Designing a minibinder against myosin light chain kinase 2

The target was myosin light chain kinase 2 from Pelodiscus sinensis.

Target sequence: GKFGEVRTCTERGTGLKLAAKIIKKQNPKDKEMALLEIEVMNQLNHQNLIQLYEAIETPREIVLFMEFVEGGELFERIIDEDYHLTEVDCMVFVRQICDGITFMHQMRVLHLDLKPENILCVASTGHMVKIIDFGLARRYNPREKLKVNFGTPEFLSPEVVNYDQVSYSTDMWSLGVITYMLVG

Starting binder: MKFKLTEERKEAIREYVERNKEKILKEFGGNILLAFAVVFAYAAKLAGGPENINEESLNELFEEVEELLR

The two are predicted to dock like this:
Amino acid sequence: GKFGEVRTCTERGTGLKLAAKIIKKQNPKDKEMALLEIEVMNQLNHQNLIQLYEAIETPREIVLFMEFVEGGELFERIIDEDYHLTEVDCMVFVRQICDGITFMHQMRVLHLDLKPENILCVASTGHMVKIIDFGLARRYNPREKLKVNFGTPEFLSPEVVNYDQVSYSTDMWSLGVITYMLVG
Amino acid sequence: MKFKLTEERKEAIREYVERNKEKILKEFGGNILLAFAVVFAYAAKLAGGPENINEESLNELFEEVEELLR
């Protein structure tokens, strides 16, 4: 499941609509995870990745103020007959997802939780999409044997299932499953 | 049962990569991942689902695709 609660808010001074992810500090690991998410997101500036604008810490909470998008989950649009999406449209979505992940990997960031729910449309119409939720993301260090036991079963790579070292291929597998669902 | 790539399946993927080579290369960094995503989706379709893919055969095909994009 997701860490923290997400709400819409408005930035004072500009009127800019934002998404606020509220992470309660219930144990020491909560803060560690939130700080890692902030560190990761601060490195990501790409049209197909949700951008972190600001993070604040209070005694009980860490709040991430992020880019707000209104279009809902991509896969809800794919199954909605009112949109009449074609195979060409789906390939436009796949390319954008690949562009976002390519940028992440160039920045040595692993997402580790890629799934349909984490791909949002920017607006109710149009084809722009963004990847969200870096709460499980990690920096890639080839000198470390990072292993994880989290993620969504249908999208888990073989190395996660077998509790082996994760890498860029871990995200690539999940991307493959997403692509299969979009065009298959 | 794990999906094994036949020569026909490999040829279909080579043709896709060739048709889209200029576009893929223009999206440097993305060309590898886009090629992989398409290869994976096609392999998964032929295998009857991603859970049935033979990882070794997929890796072999991906190496071929990577060379084609060179």

All structures here were computed, and every statement about binding rests on a prediction for the interface, not on a measurement.

Trial 1 applied Phe40Tyr + Ala41Arg + Glu55Gln to the starting binder, the current lead. In the binder's second helix, Phe40 lay against the target's Trp173, Gly176 and Val177, and Ala41 against Thr179 and Tyr180. Glu55, in the third helix, touched the target's Pro158, near the like-charged Glu159. The swaps were predicted to weaken binding greatly and were dropped. No reliable pose emerged, but a buried hydroxyl or a long, charged arginine could have disrupted the close packing.

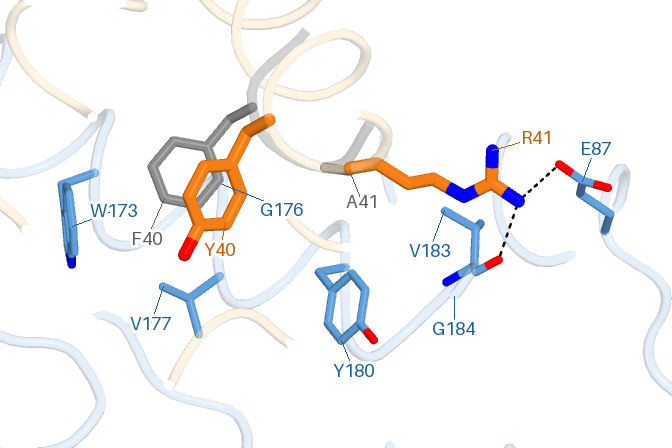
Ala41Arg and Phe40Tyr near the target's Trp173, Gly176, Val177 and Tyr180, with old side chains gray, new ones orange and target residues blue. Throughout, dashed lines are the polar contacts of just the one model drawn; the text follows the consensus of the predictions, so the two can differ.

Trial 2 tested Leu33Gln + Phe40Met + Lys45Met, all in the second helix. Besides Phe40, this replaced Leu33, nestled among the target's Cys98, Ile101, Met172 and Leu175, and Lys45, which grazed Tyr180. The modelled interface deteriorated severely, and the current lead stayed. The binder could not be placed with confidence. Polar glutamine probably suited that greasy patch poorly, though losing the ring at 40 may also have mattered.

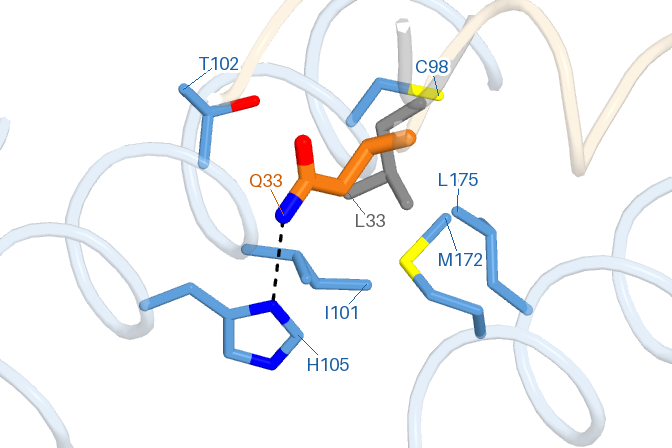
Leu33Gln beside the target's Cys98, Ile101, Met172 and Leu175.

Trial 3 paired Gly29Pro + Phe40Leu, changing a loop glycine with no lasting target contact and the ring beside the target's Trp173. Binding was predicted to be badly impaired, so neither was kept. The pose was uncertain. Leucine may not have matched the ring's flat surface, or proline may have strained the loop.

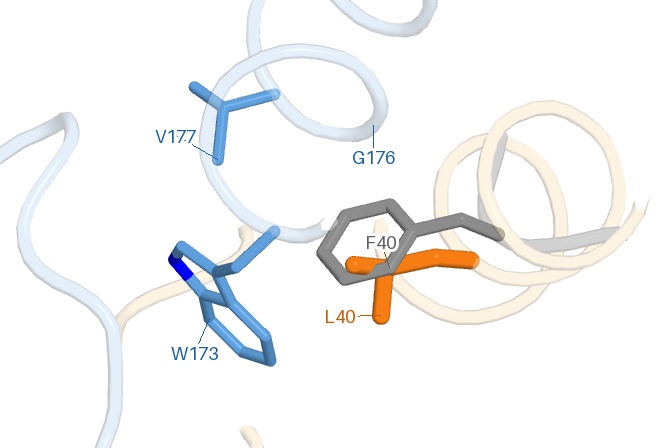
Phe40Leu with the target's Trp173, Gly176 and Val177.

In trial 4, Tyr16Val + Leu33Ile + Phe40Lys altered a first-helix tyrosine that then had no steady target contact, along with the hydrophobic contacts at 33 and 40. The set was expected to reduce affinity sharply and was discarded. Without a trustworthy pose the cause was unclear, although burying lysine's charge against a nonpolar surface is usually costly.

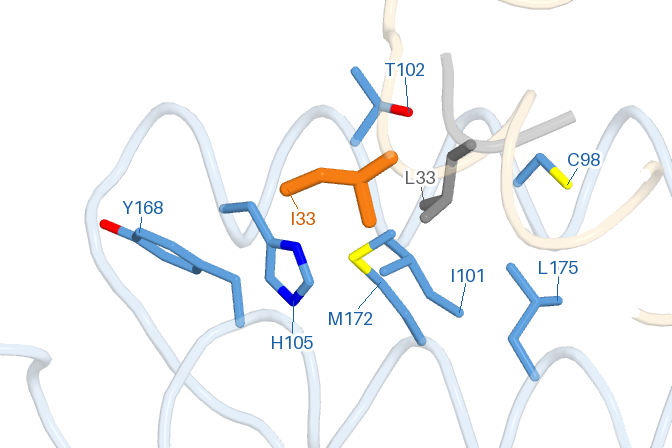
Leu33Ile, laid onto the earlier design's pose, near the target's Cys98, Ile101, Met172 and Leu175.

Trial 5 made Lys23Tyr + Glu27Ala + Phe40Val. In the first helix, Lys23 had no stable partner and Glu27 only brushed the target's Arg95, while Phe40 covered Gly176 and its neighbours. Predicted binding weakened drastically, leaving the current lead in place. No convincing complex formed. A target glycine leaves a hollow on a helix surface, which valine was probably too short to fill.

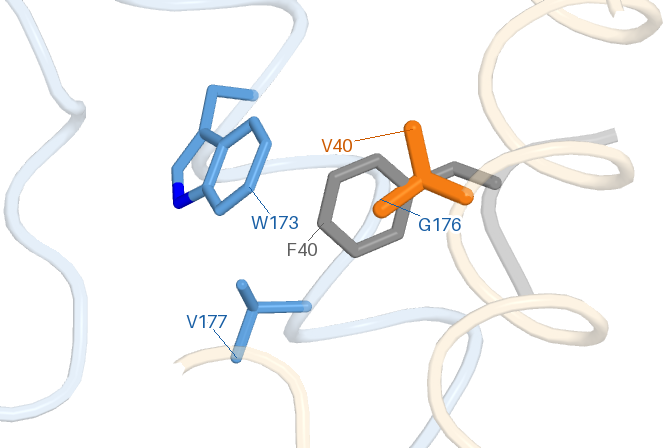
Phe40Val facing the target's Trp173, Gly176 and Val177.

Trial 6 combined Gly29Lys + Leu34Val + Ala41Gly. Gly29 had no regular partner, second-helix Leu34 rested on the target's Val94 and Cys98, and Ala41 on Thr179 and Tyr180. The modelled interface was about as good as before, and the swaps were not adopted. Val34 met the target's Arg95 and Cys98, Gly41 just reached Tyr180, and Lys29 sat near Arg95's like charge. The binder's Asn31 gained a hydrogen bond to the target's Thr102, perhaps offsetting the losses. Smaller residues seemed tolerable at 34 and 41.

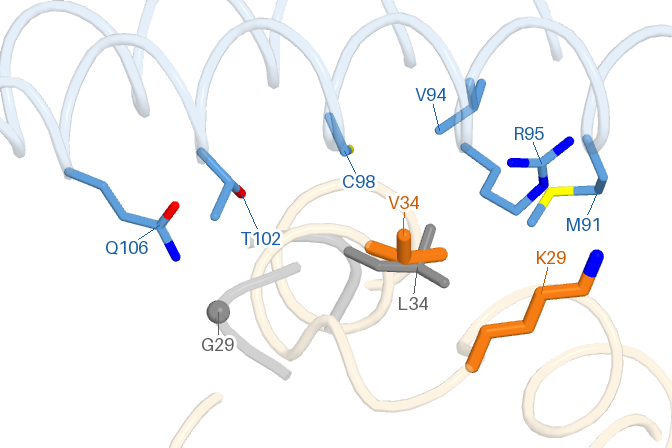
Leu34Val and Gly29Lys near the target's Val94, Arg95 and Cys98.

Trial 7 introduced Phe36Leu + Ala44Leu into the second helix, where Phe36 leaned on the target's Met172 and Ala44 on Tyr180. The pair was predicted to impair binding and was set aside. Leu36 hardly reached Met172. Leu44 contacted the target's Val177 and Tyr180, and the binder's Lys45 settled on Tyr180, but Phe40 lost Val177. The larger residue at 44 may have gained its contact at Phe40's expense.

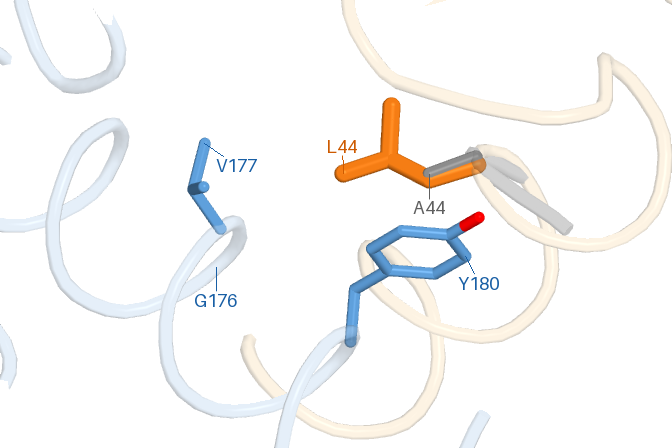
Ala44Leu beside the target's Gly176, Val177 and Tyr180.

Trial 8 was Phe40Ala + Ile53Leu + Asn54Asp. Phe40 and the loop residue Ile53 both touched the target's Trp173, whereas neighbouring Asn54 had no steady contact. Expected affinity fell, and the current lead held. The pose was unreliable, plausibly because alanine left the ring's space empty.

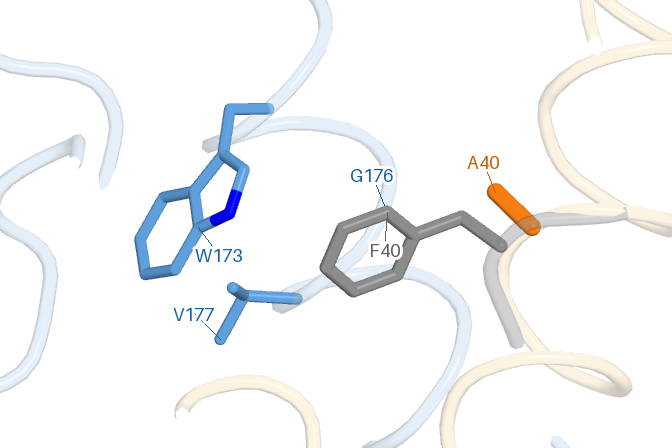
Phe40Ala opposite the target's Trp173, Gly176 and Val177.

Trial 9 brought Glu27Asp + Gly29Tyr + Ile53Asp. Glu27 had skimmed the target's Arg95, Gly29 had no lasting contact, and Ile53 had lain on Trp173. The modelled interface deteriorated greatly, and the swaps were dropped. No dependable pose was found. Aspartate was an unlikely partner for tryptophan's nonpolar face, though the other swaps could have contributed.

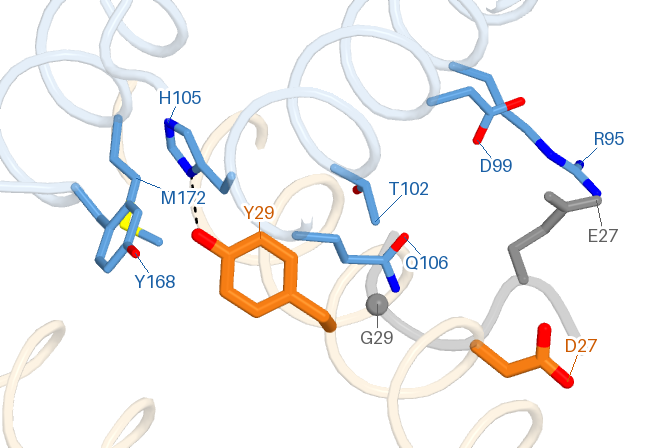
Gly29Tyr and Glu27Asp near the target's Arg95, Asp99 and Thr102.

Trial 10 tried Leu34Ala + Glu55Gln + Arg70Gln. Leu34 touched the target's Val94 and Cys98, Glu55 touched Pro158 close to Glu159, and the binder's terminal Arg70 had no steady partner. The combination was predicted to strengthen binding and became the current lead. Ala34 kept Cys98, Gln55 kept Pro158 without the charge repulsion, and Gln70 stayed uninvolved. The binder's Lys23 formed a salt bridge with the target's Glu87, and its Phe28 settled on Val94 and Arg95. Less bulk at 34 may have let the first helix approach, but this could not be separated from the charge changes.

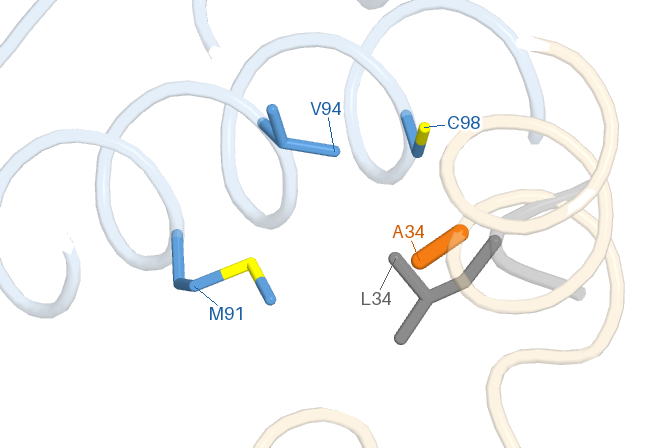
Leu34Ala with the target's Met91, Val94 and Cys98.

Trial 11 added Gly29Arg + Ala41Tyr + Pro50Gln. Gly29 now grazed the target's Arg95, Ala41 lay against Thr179 and Tyr180, and the loop residue Pro50 against Val177 and Tyr180. A large loss of affinity was predicted, so none was retained. The binder's placement was doubtful. Tyrosine may have been too bulky for position 41, and glutamine gave up proline's rigid, nonpolar ring.

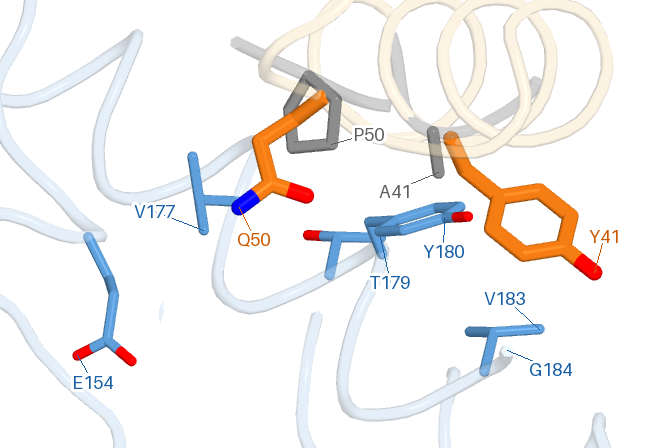
Ala41Tyr and Pro50Gln near the target's Val177, Thr179 and Tyr180.

Trial 12 involved Leu33Ala + Phe36Val + Ile53Thr. Leu33 and Phe36 shared the target's Met172, Leu33 also reached Cys98, Ile101 and Leu175, and Ile53 lightly touched Pro158 and Trp173. These swaps were predicted to impair binding severely and were discarded. No credible pose remained, possibly because so much hydrophobic surface was removed at once.

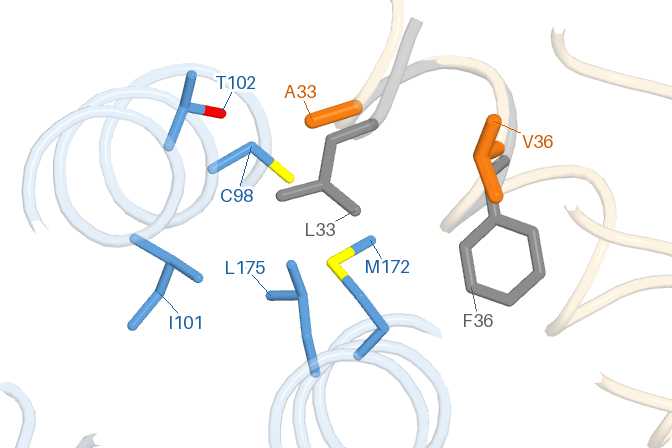
Leu33Ala and Phe36Val by the target's Cys98, Ile101, Met172 and Leu175.

Trial 13 changed the second helix with Leu33Met + Ala37Pro + Val38Leu. Leu33 occupied the patch around the target's Cys98 and Met172, Ala37 touched Leu175 and Thr179, and Val38 touched Met91. The modelled interface improved, making this the current lead. Pro37 kept alanine's partners and added the target's Val94. Met33 only skimmed Cys98, Thr102 and Met172, as Leu38 did Met91 and Thr179. The binder's Asn31 gained a hydrogen bond to the target's Thr102, while Phe28 lost Val94. Proline often disrupts helices, but near this helix's start its compact ring may have filled a gap. No swap could be credited alone.

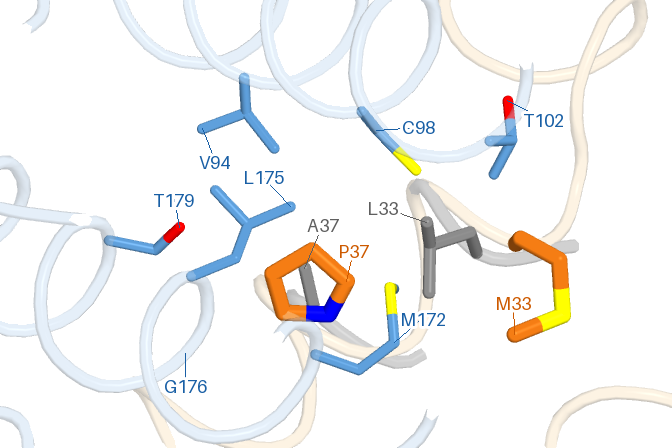
Ala37Pro and Leu33Met among the target's Val94, Cys98, Thr102, Met172, Leu175 and Thr179.

Trial 14 made Ile53Leu + Leu68Ile. Ile53 rested on the target's Trp173, and third-helix Leu68 had no steady target contact. The pair was expected to enhance affinity and was carried into the current lead. Leu53 touched Trp173 only lightly and Ile68 still had no partner, so the contacts did not explain the gain. It did suggest that Ile53Leu had not been the problem in trial 8.

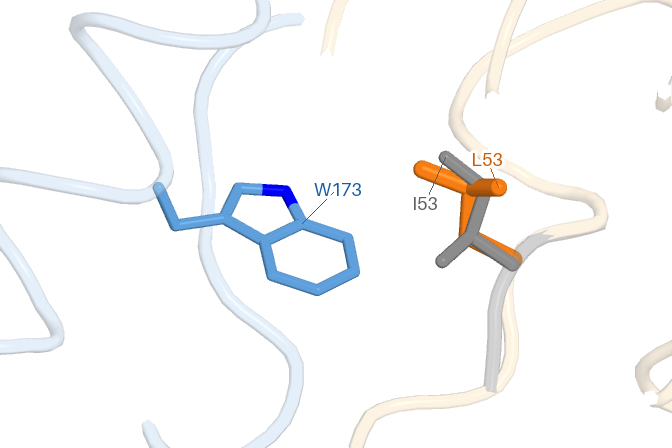
Ile53Leu beside the target's Trp173.

Trial 15 tested Ala34Glu + Ala41Ser + Leu53Tyr. Ala34 sat against the target's Arg95 and Cys98, Ala41 against Thr179 and Tyr180, and Leu53 at the edge of Trp173. Predicted binding became far weaker, and the current lead stood. The pose was unresolved. Each swap put a polar group where a nonpolar side chain had served, and any might have been responsible.

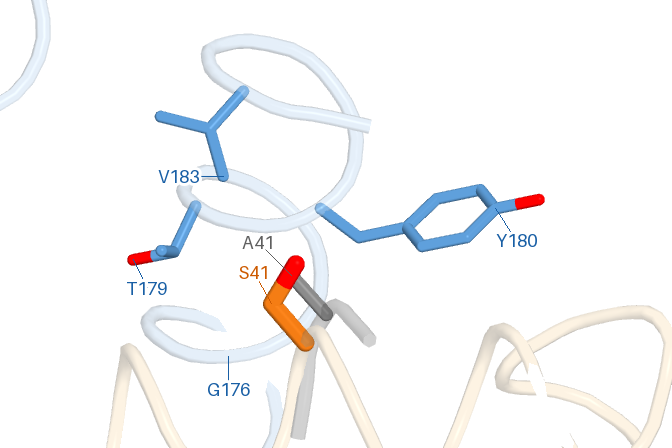
Ala41Ser near the target's Gly176, Thr179 and Tyr180.

Trial 16 combined Leu25Ile + Phe28Leu + Asn59Asp. First-helix Phe28 lay on the target's Met91 and Arg95, while nearby Leu25 and third-helix Asn59 had no steady target contacts. The modelled interface deteriorated, so the swaps were left behind. Leu28 merely brushed Arg95, the binder's Asn31 lost its packing there, and Ile25 and Asp59 remained uninvolved. The likeliest cause was losing the ring, which could cover both methionine and arginine.

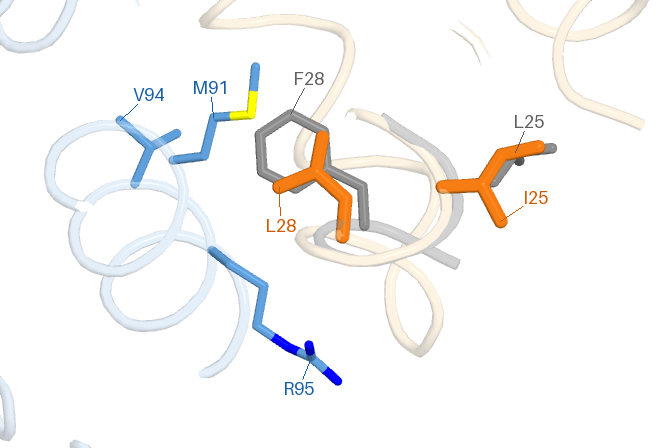
Phe28Leu and Leu25Ile near the target's Met91, Val94 and Arg95.

Trial 17 paired Tyr16Lys + Tyr42His. These tyrosines, in the first and second helices, now both hydrogen-bonded to the target's Glu87, and Tyr16 also packed against it. The swaps were expected to reduce affinity and were not kept. Neither replacement held a target contact, although the binder's Leu38 settled on the target's Thr179. Lysine's opposite charge apparently could not substitute for a well-placed hydroxyl, and histidine was probably too short.

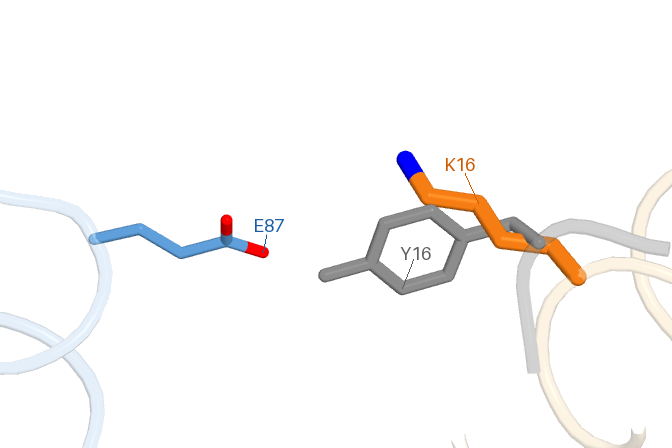
Tyr16Lys with the target's Glu87.

The best design overall came from trial 14 and carried Leu33Met + Leu34Ala + Ala37Pro + Val38Leu + Ile53Leu + Glu55Gln + Leu68Ile + Arg70Gln. It was predicted to bind far better than the starting binder, with a confidently modelled interface.

Final binder: MKFKLTEERKEAIREYVERNKEKILKEFGGNIMAAFPLVFAYAAKLAGGPENLNQESLNELFEEVEEILQ

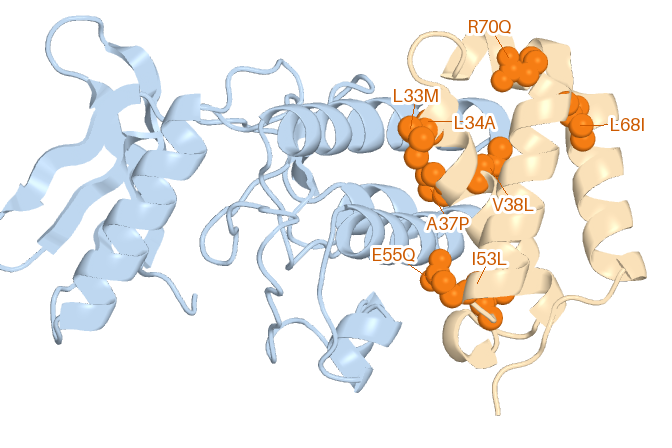
The whole final complex, with the target pale blue, the binder pale orange and side chains that differ from the start as orange spheres.

The predictions favor a binder that lays a close-fitting, mostly nonpolar helix across the target's helices. At binder position 40, they favor phenylalanine over the target's Trp173, Gly176 and Val177. Every variant lacking it fared worse, though all carried other swaps. Around it they favor compact side chains: alanine at 34 against the target's Cys98, proline at 37 against Val94, Met172 and Leu175, and alanines at 41 and 44 with proline at 50 around Tyr180. Positions 33 and 53 appear to prefer medium-sized nonpolar residues, here methionine and leucine.

Toward the edges, the predictions favor the binder's Tyr16, Tyr42 and Lys23 as partners for the target's Glu87, Phe28 over Met91 and Arg95, and Asn31 hydrogen-bonding to Asp99 and Thr102. Neutral glutamine at 55 seems preferable to an acid near the target's Glu159. With most swaps tested only in groups, the predictions tentatively argue against bulk at 41 and 44, polar or charged groups in the hydrophobic centre, and giving up the aromatic rings at 16, 28, 36, 40 and 42.